Designing an antibody against a DUF2147 domain-containing protein

The target is a DUF2147 domain-containing protein from Roseobacteraceae, possibly a single domain of it. Its site spans strands bearing aromatic side chains and an arginine, along with an acidic loop and loops rich in glycine and alanine.

Target sequence: MIRIVATLALSLATTAVPAAAQDLLGGYFAFIGTADMHNSKGVRLTNFCGILQQDRANVHKFRIRQEYDEGDPWFTTLAARQKIAADCRIGAGSEYIRNAVLRGEERYVRVQVYGWGGVPEFVVVHEGAG

Starting antibody Fv: VH: EVQLVESGGGLVQPGGSLRLSCAASGFTFRYSRMHWVRQAPGKGLEWVGAIFLVFGKTNYADSVKGRFTISADTSKNTAYLQMNSLRAEDTAVYYCARKTYGYFGQLKDYWGQGTLVTVSS VL: DIQMTQSPSSLSASVGDRVTITCRASQVIDVDLAWYQQKPGKAPKLLIYAANRLQSGVPSRFSGSGSGTDFTLTISSLQPEDFATYYCQQDLRSPYTFGQGTKVEIK

Co-folded model of the target and the binder:
Amino acid sequence: MIRIVATLALSLATTAVPAAAQDLLGGYFAFIGTADMHNSKGVRLTNFCGILQQDRANVHKFRIRQEYDEGDPWFTTLAARQKIAADCRIGAGSEYIRNAVLRGEERYVRVQVYGWGGVPEFVVVHEGAG
Amino acid sequence: EVQLVESGGGLVQPGGSLRLSCAASGFTFRYSRMHWVRQAPGKGLEWVGAIFLVFGKTNYADSVKGRFTISADTSKNTAYLQMNSLRAEDTAVYYCARKTYGYFGQLKDYWGQGTLVTVSS
Amino acid sequence: DIQMTQSPSSLSASVGDRVTITCRASQVIDVDLAWYQQKPGKAPKLLIYAANRLQSGVPSRFSGSGSGTDFTLTISSLQPEDFATYYCQQDLRSPYTFGQGTKVEIK
């Protein structure tokens, strides 16, 4: 299956962080709910970072706000949201969130947005309730 | 305008109980993360616990775990701190605080004025 | 639990002095550190969040630096209204512990 080889190559390219330009731009809280676990065509998402991107797409593009979602100023465009799928990281002590979300469990998360000059480059995800 | 007002402080004997209230206004309460922080006379700040209203999840400092309970009533926009089995070392001004991110991603941090709890014979 | 240690516990300074206060975490907290100012009889006031981001309405003489475990609050030119007690707090994860505080007194 050619998909496996492409995924490996993409992950190596997306880990090159521009460390010299990296700033914390801010953060937001989000509820990762069932609506975030499917794309706009109803296909189940199996990638954690893709689910995070779908959450922002639901907020900004599809106007599907789950009761506990906050807005944000960084992910209003598709190009910006694609940065989430390209490079999302899980904060120390929060690694269990990845598997829980992939199992279909709903989670409240705290998202830190990093970049330069107000332009997002990657996110770091933490447990939001604790 | 965001306001947090604590009430319910007073004098109580060791082993007694007291319930503090934090009345909130000026924001959507049900999305709030509400914290309790205390300060003993002449001492520093000590985080007591929090309630994350989204799931009703609570967390506590070890010094109060099992004795204090945080709850909230969203119909009244009020958070509560139920303090049981009070000890002299629980004597403090108790603050409630709200932390959230604003529309532009900045941290917003609001505090009440505090309410004094004195635990004494 | 993450322990937060401030230094010094107190200091005396004159108006116009440059003041530095340090805060050390017992574990890595990346940039999840806040600085508060508290005056007697008042609730704490947030000065700095995320280690180095200035809160709205806070004068630019206040600045923060550091990441990981070692953090510094700097007041570049101390003003009369800056005599207060300062606290750091880690906000990475609960329990959201405070440092023990640093009292800045007038010399």

Binder residues carry H: for the heavy chain or L: for the light chain, and unprefixed residues belong to the target. Numbering is sequential along each chain. Each variant is made from, and compared with, the best design so far, called the reference. All structures and changes in binding are computed predictions, unconfirmed by measurement.

1. Is the L:L92D variant a poorer binder of the target than the reference? Yes, it is predicted to be far poorer. The CDR-L3 leucine only grazes A92, R110 and H126, yet with aspartate the antibody cannot be placed reliably on the target. The position may suit a moderately sized hydrophobic side chain better than a carboxylate, which is costly to strip of water.

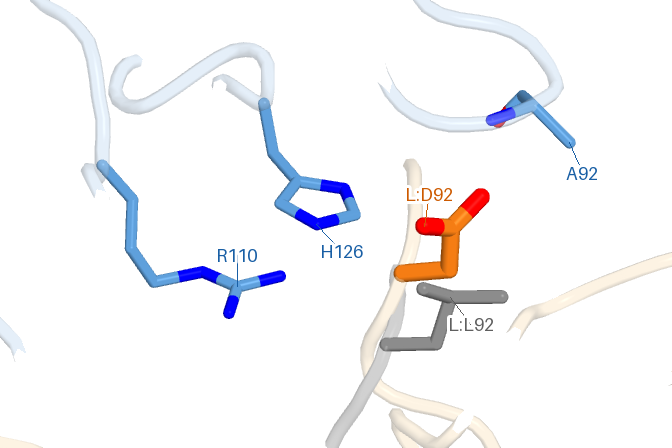
L:L92D beside A92, R110 and H126, with the old side chain gray, the new one orange and target residues blue. Here and below, any dashes link polar atoms that lie close in one sampled model; the description keeps to bonds found in a majority of the models.

2. What effect does H:Q106D have on how well the binder recognises the target? Predicted recognition improves, and this variant becomes the reference. Neither glutamine nor aspartate at this CDR-H3 position keeps in touch with the target, so contacts do not explain the gain. An effect on loop shape or overall charge is possible.

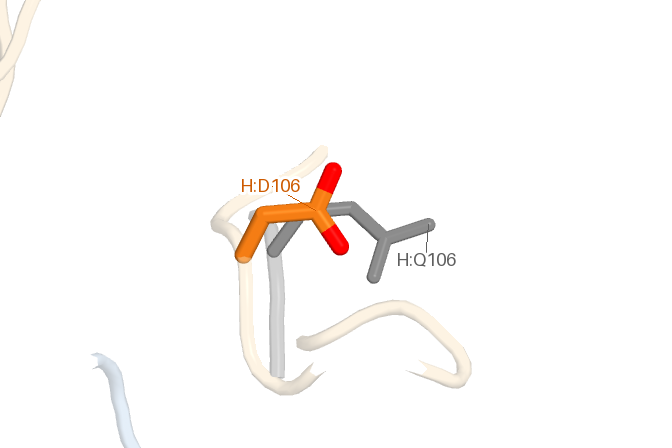
H:Q106D, with no target residue near enough to be drawn.

3. Does H:Y31S strengthen or weaken the complex with the target? It is predicted to do neither, so the reference stays. The CDR-H1 tyrosine lies against E67 and Y68 and hydrogen-bonds to the E67 backbone, whereas serine merely brushes E70 and Y108. The ring's contacts with the acidic loop apparently add little net benefit.

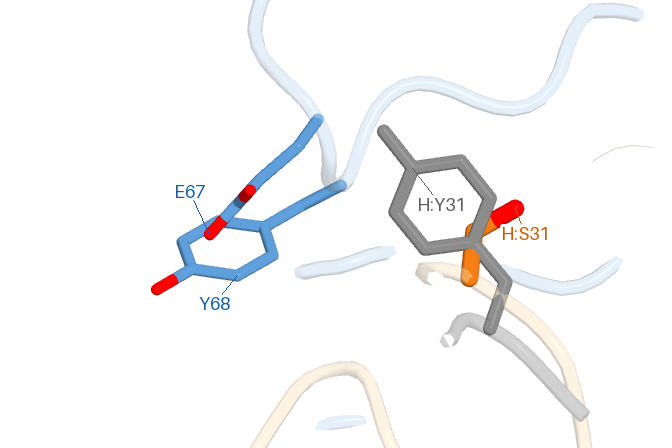
H:Y31S with target residues E67 and Y68.

4. Which direction does binding move with H:R33W? Downward, by prediction. The CDR-H1 arginine rests on F29, forms a salt bridge with E70 and hydrogen-bonds to Y108. Tryptophan instead lies against Y108, G128 and A129. Around it, H:F52 shifts from A129 to Y108, H:V54 loses Y68 and Y108, and new hydrogen bonds join H:T100 to E70 and the L:D91 backbone to R110. These gains seem not to repay the lost charge pairing and packing, and arginine stays.

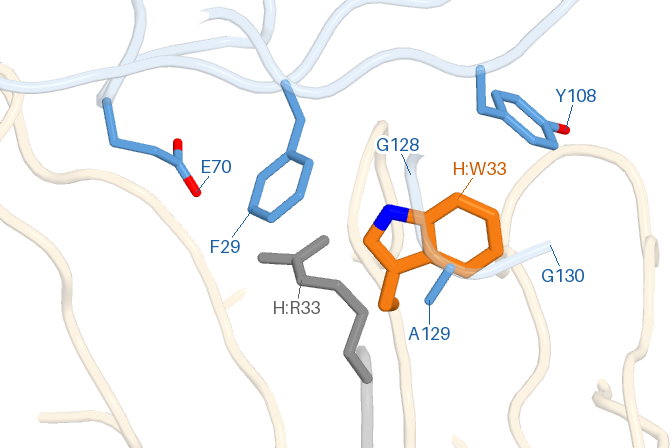
H:R33W among target residues F29, E70, Y108, G128, A129 and G130.

5. Can you tell me whether L:D32Y improves or worsens binding to the target? It greatly worsens predicted binding. The CDR-L1 aspartate makes a salt bridge with R110 and a hydrogen bond to Q112, while the tyrosine variant has no dependable binding arrangement. A large ring probably fits badly where a short polar group meets these side chains.

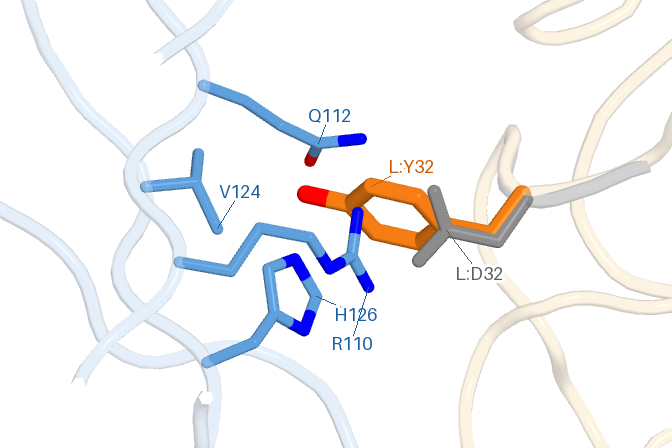
L:D32Y with target residues R110, Q112, V124 and H126.

6. Would the H:F104Y variant be a stronger or a weaker candidate for binding the target? Neither; it seems equivalent in the prediction and is not kept. Either ring at this CDR-H3 position only skims P73 and W74, and the added hydroxyl finds no steady partner on the target.

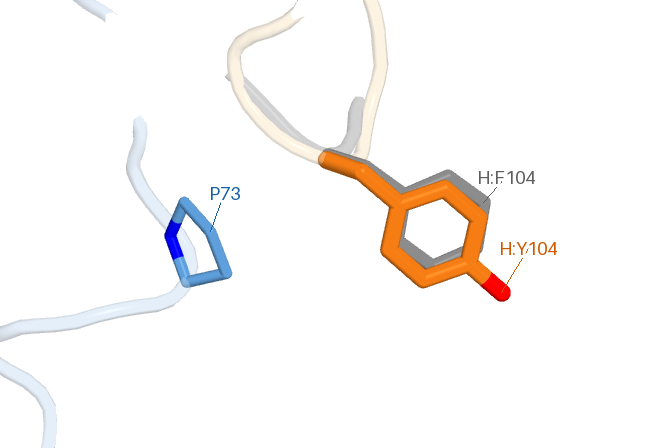
H:F104Y near target residue P73.

7. Is the H:K57Y variant a poorer binder than the reference? Yes, it is expected to be poorer. The CDR-H2 lysine sits against A129 and hydrogen-bonds to its backbone. Tyrosine keeps the packing but loses the bond, which suggests that the flexible amine reaches this backbone better than a rigid ring can.

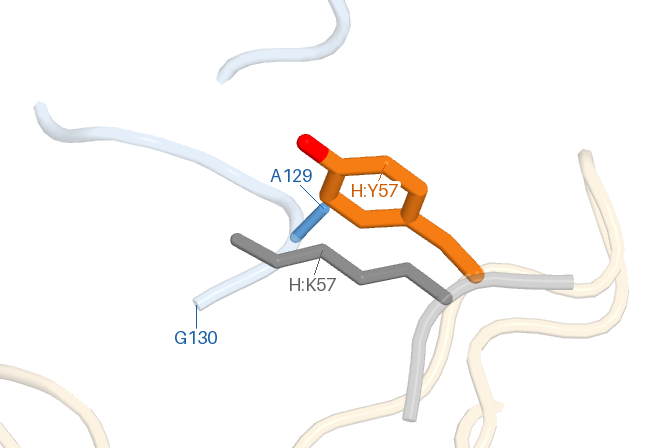
H:K57Y beside target residues A129 and G130.

8. How do H:V54F, H:K57W and L:R53W together affect recognition of the target? Predicted recognition suffers badly, and no convincing complex emerges. In the reference, H:V54 in CDR-H2 touches Y68 and Y108, H:K57 bonds to the A129 backbone, and L:R53 in CDR-L2 bonds to the backbone of target residue L24. The aromatic replacements may crowd the interface and cost those hydrogen bonds, but their separate effects are unknown.

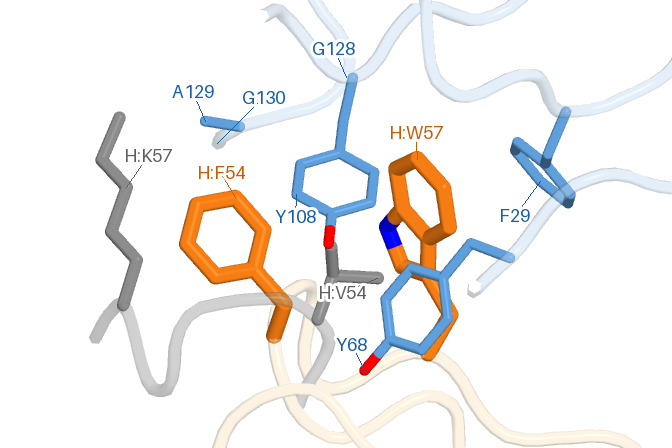
H:V54F and H:K57W with target residues F29, Y68, Y108, G128, A129 and G130.

9. Do H:R30M, H:N59E and L:R93Y strengthen or weaken the complex? They weaken the modelled complex greatly, leaving its geometry uncertain. Methionine cannot keep the salt bridge from H:R30 in CDR-H1 to E67. The other original contacts are faint, with H:N59 in CDR-H2 near A129 and G130, and L:R93 in CDR-L3 near A92, G93 and G130. Every substitution makes the binder more negative, which might matter near an acidic loop, though none can be singled out.

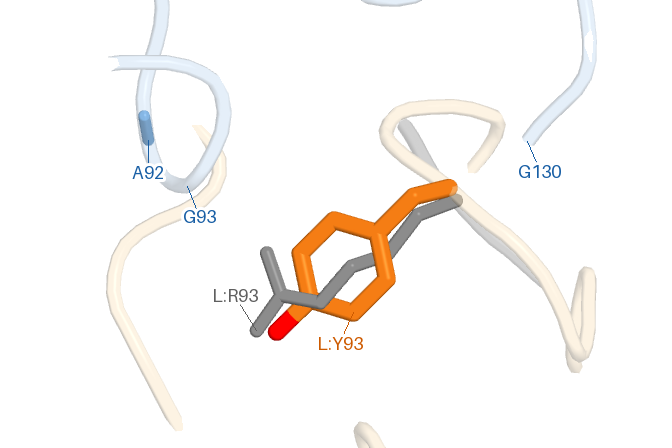
L:R93Y with target residues A92, G93 and G130.

10. Which direction does binding move with H:R33Y, H:Y101F and L:R53I? Sharply downward in the prediction, with no trustworthy placement of the antibody. Tyrosine cannot replace the H:R33 salt bridge to E70, and an isoleucine side chain cannot hydrogen-bond to target residue L24 as L:R53 does. H:Y101 in CDR-H3, which lies across G27, Y28, F29 and R110, loses only its hydroxyl. Losing H:R33 plausibly contributes, given variant 4, but the effects are not separated.

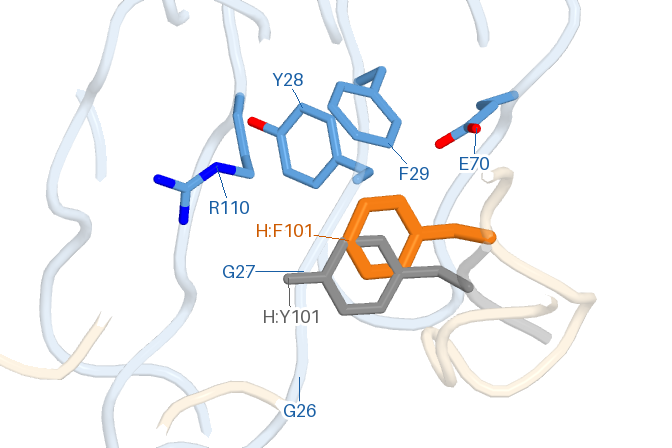
H:Y101F among target residues G26, G27, Y28, F29, E70 and R110.

11. Can you tell me whether L:L92I improves or worsens binding? It improves computed binding and joins H:Q106D in the reference. Where leucine only grazes A92, R110 and H126, isoleucine settles against A92 and H126. Nearby, L:D30 gains packing with A92, and L:R93 gains a hydrogen bond to that residue's backbone. Branching closer to the main chain may seat the light-chain loops more snugly while keeping the position hydrophobic.

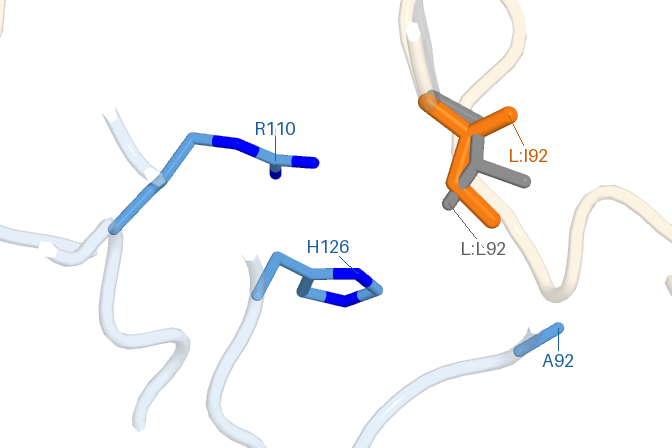
L:L92I beside target residues A92, R110 and H126.

12. Would a variant with L:R93Y alone be a stronger or a weaker candidate? Weaker, the prediction suggests. The arginine now hydrogen-bonds to the A92 backbone, whereas tyrosine makes only glancing contact with A92, G93 and G130. L:D30 also loses its packing with A92, so the arginine may help hold this target loop against the light chain.

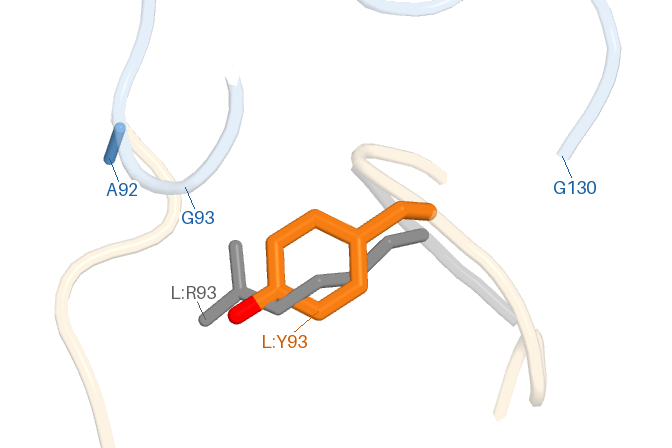
L:R93Y near target residues A92, G93 and G130.

13. Is the variant with H:K108F, L:D30E and L:R93Y a poorer binder than the reference? Yes, it is predicted to be far poorer and has no well-defined docking. In the reference, H:K108 in CDR-H3 has no lasting target contact, while L:D30 in CDR-L1 and L:R93 hydrogen-bond to the A92 backbone. L:R93Y is already unfavourable alone, but the larger drop cannot be assigned to either companion.

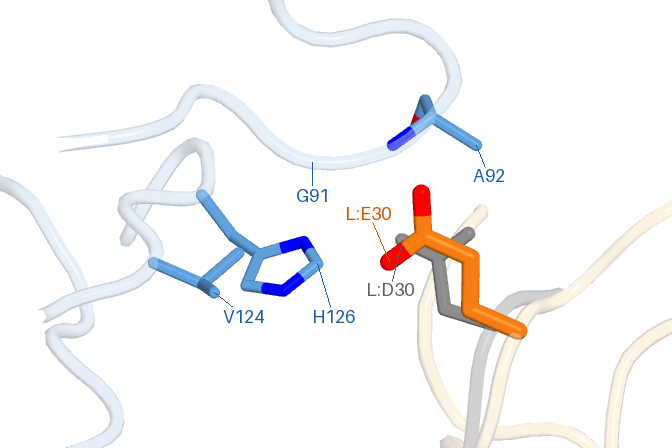
L:D30E with target residues G91, A92, V124 and H126.

14. What do H:F55I, L:D30E and L:D32N do to recognition of the target? Predicted recognition improves, and all three enter the reference. In CDR-H2, isoleucine keeps phenylalanine's contact with F31 and adds Y108. The longer L:E30 retains the packing and backbone bond at A92 and also reaches G91. L:N32 trades the R110 salt bridge for a hydrogen bond and still bonds to Q112. Elsewhere, H:R33 gains packing with Y108, and the L:D91 backbone bonds to R110. No substitution earns the credit alone, but a charge at L:32 appears dispensable if the side chain stays small and polar.

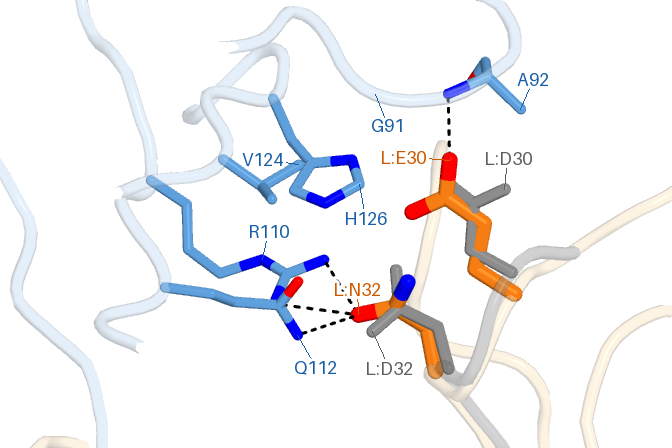
L:D30E and L:D32N with target residues G91, A92, R110, Q112, V124 and H126.

15. Does H:V54L strengthen or weaken the complex? It does neither in the prediction, and valine stays. Each side chain rests against Y108 from CDR-H2, and leucine's extra carbon finds no new partner. A modest aliphatic group seems sufficient here.

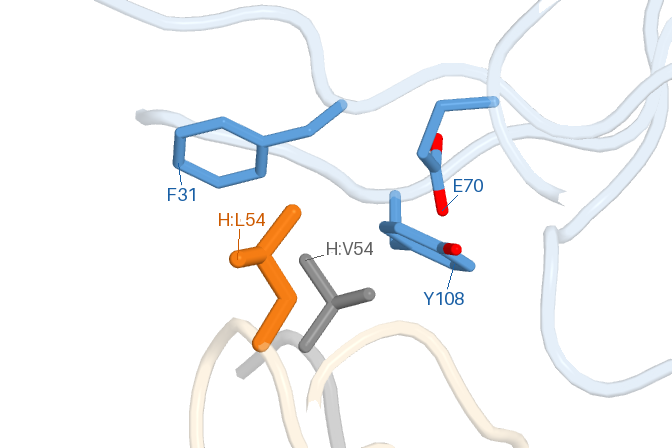
H:V54L with target residues F31, E70 and Y108.

16. Which direction does binding move with H:Y31Q, L:D91Q and L:I92W? Steeply downward, as computed, with no reliable bound structure. In the reference, H:Y31 lies against Q66 and E67, the backbone of L:D91 in CDR-L3 bonds to R110, and L:I92 fits against A92 and H126. Since H:31 tolerates serine, suspicion falls more on the light-chain pair, where tryptophan may be too bulky, but this variant cannot establish that.

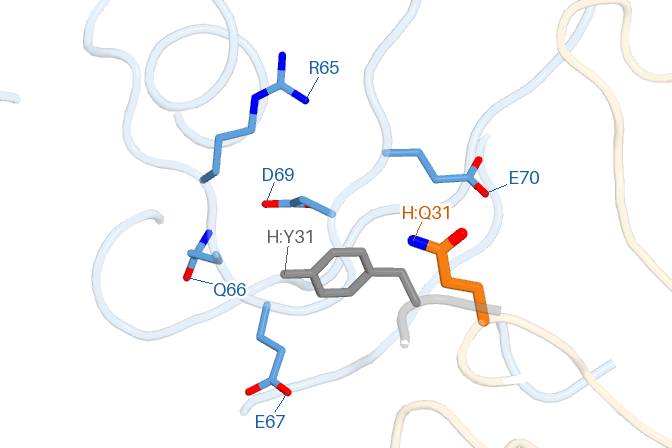
H:Y31Q near target residues R65, Q66, E67, D69 and E70.

The best design overall is variant 14, which carries H:F55I, H:Q106D, L:D30E, L:D32N and L:L92I. It is predicted to bind far better than the starting antibody, and its interface is modelled with confidence.

Final sequence: VH: EVQLVESGGGLVQPGGSLRLSCAASGFTFRYSRMHWVRQAPGKGLEWVGAIFLVIGKTNYADSVKGRFTISADTSKNTAYLQMNSLRAEDTAVYYCARKTYGYFGDLKDYWGQGTLVTVSS VL: DIQMTQSPSSLSASVGDRVTITCRASQVIEVNLAWYQQKPGKAPKLLIYAANRLQSGVPSRFSGSGSGTDFTLTISSLQPEDFATYYCQQDIRSPYTFGQGTKVEIK

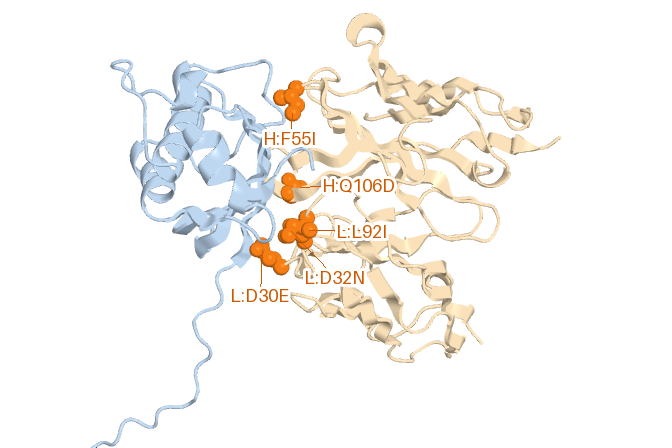
The whole final complex, with the target pale blue, the binder pale orange and side chains that differ from the start as orange spheres.

On the heavy chain, the predictions favour arginine at H:33, pairing with E70 while engaging F29 and Y108. Hydrophobic side chains at H:52, H:54 and H:55 gather around Y108, with valine or leucine serving equally at H:54. The H:Y101 ring covers G27 to F29 and R110, H:R98 pairs with D69, and the H:G105 backbone bonds to G27, though none of these is tested alone. Lysine is preferred to tyrosine at H:57, although H:N59 supplies the bond to A129 in the final model. Aspartate is favoured at H:106 for reasons the contacts do not reveal.

On the light chain, the predictions favour a close fit around A92, with isoleucine at L:92, arginine at L:93 and an acidic residue at L:30 in the best design. They also favour a short polar side chain at L:32 facing R110 and Q112, while L:R53 holds the backbone of target residue L24.

The predictions argue against aspartate at L:92 and against large aromatic rings in place of the hydrogen-bonding side chains at H:33, H:57, L:32 and L:93. In these models, the target rewards modest adjustments of shape that preserve its polar contacts.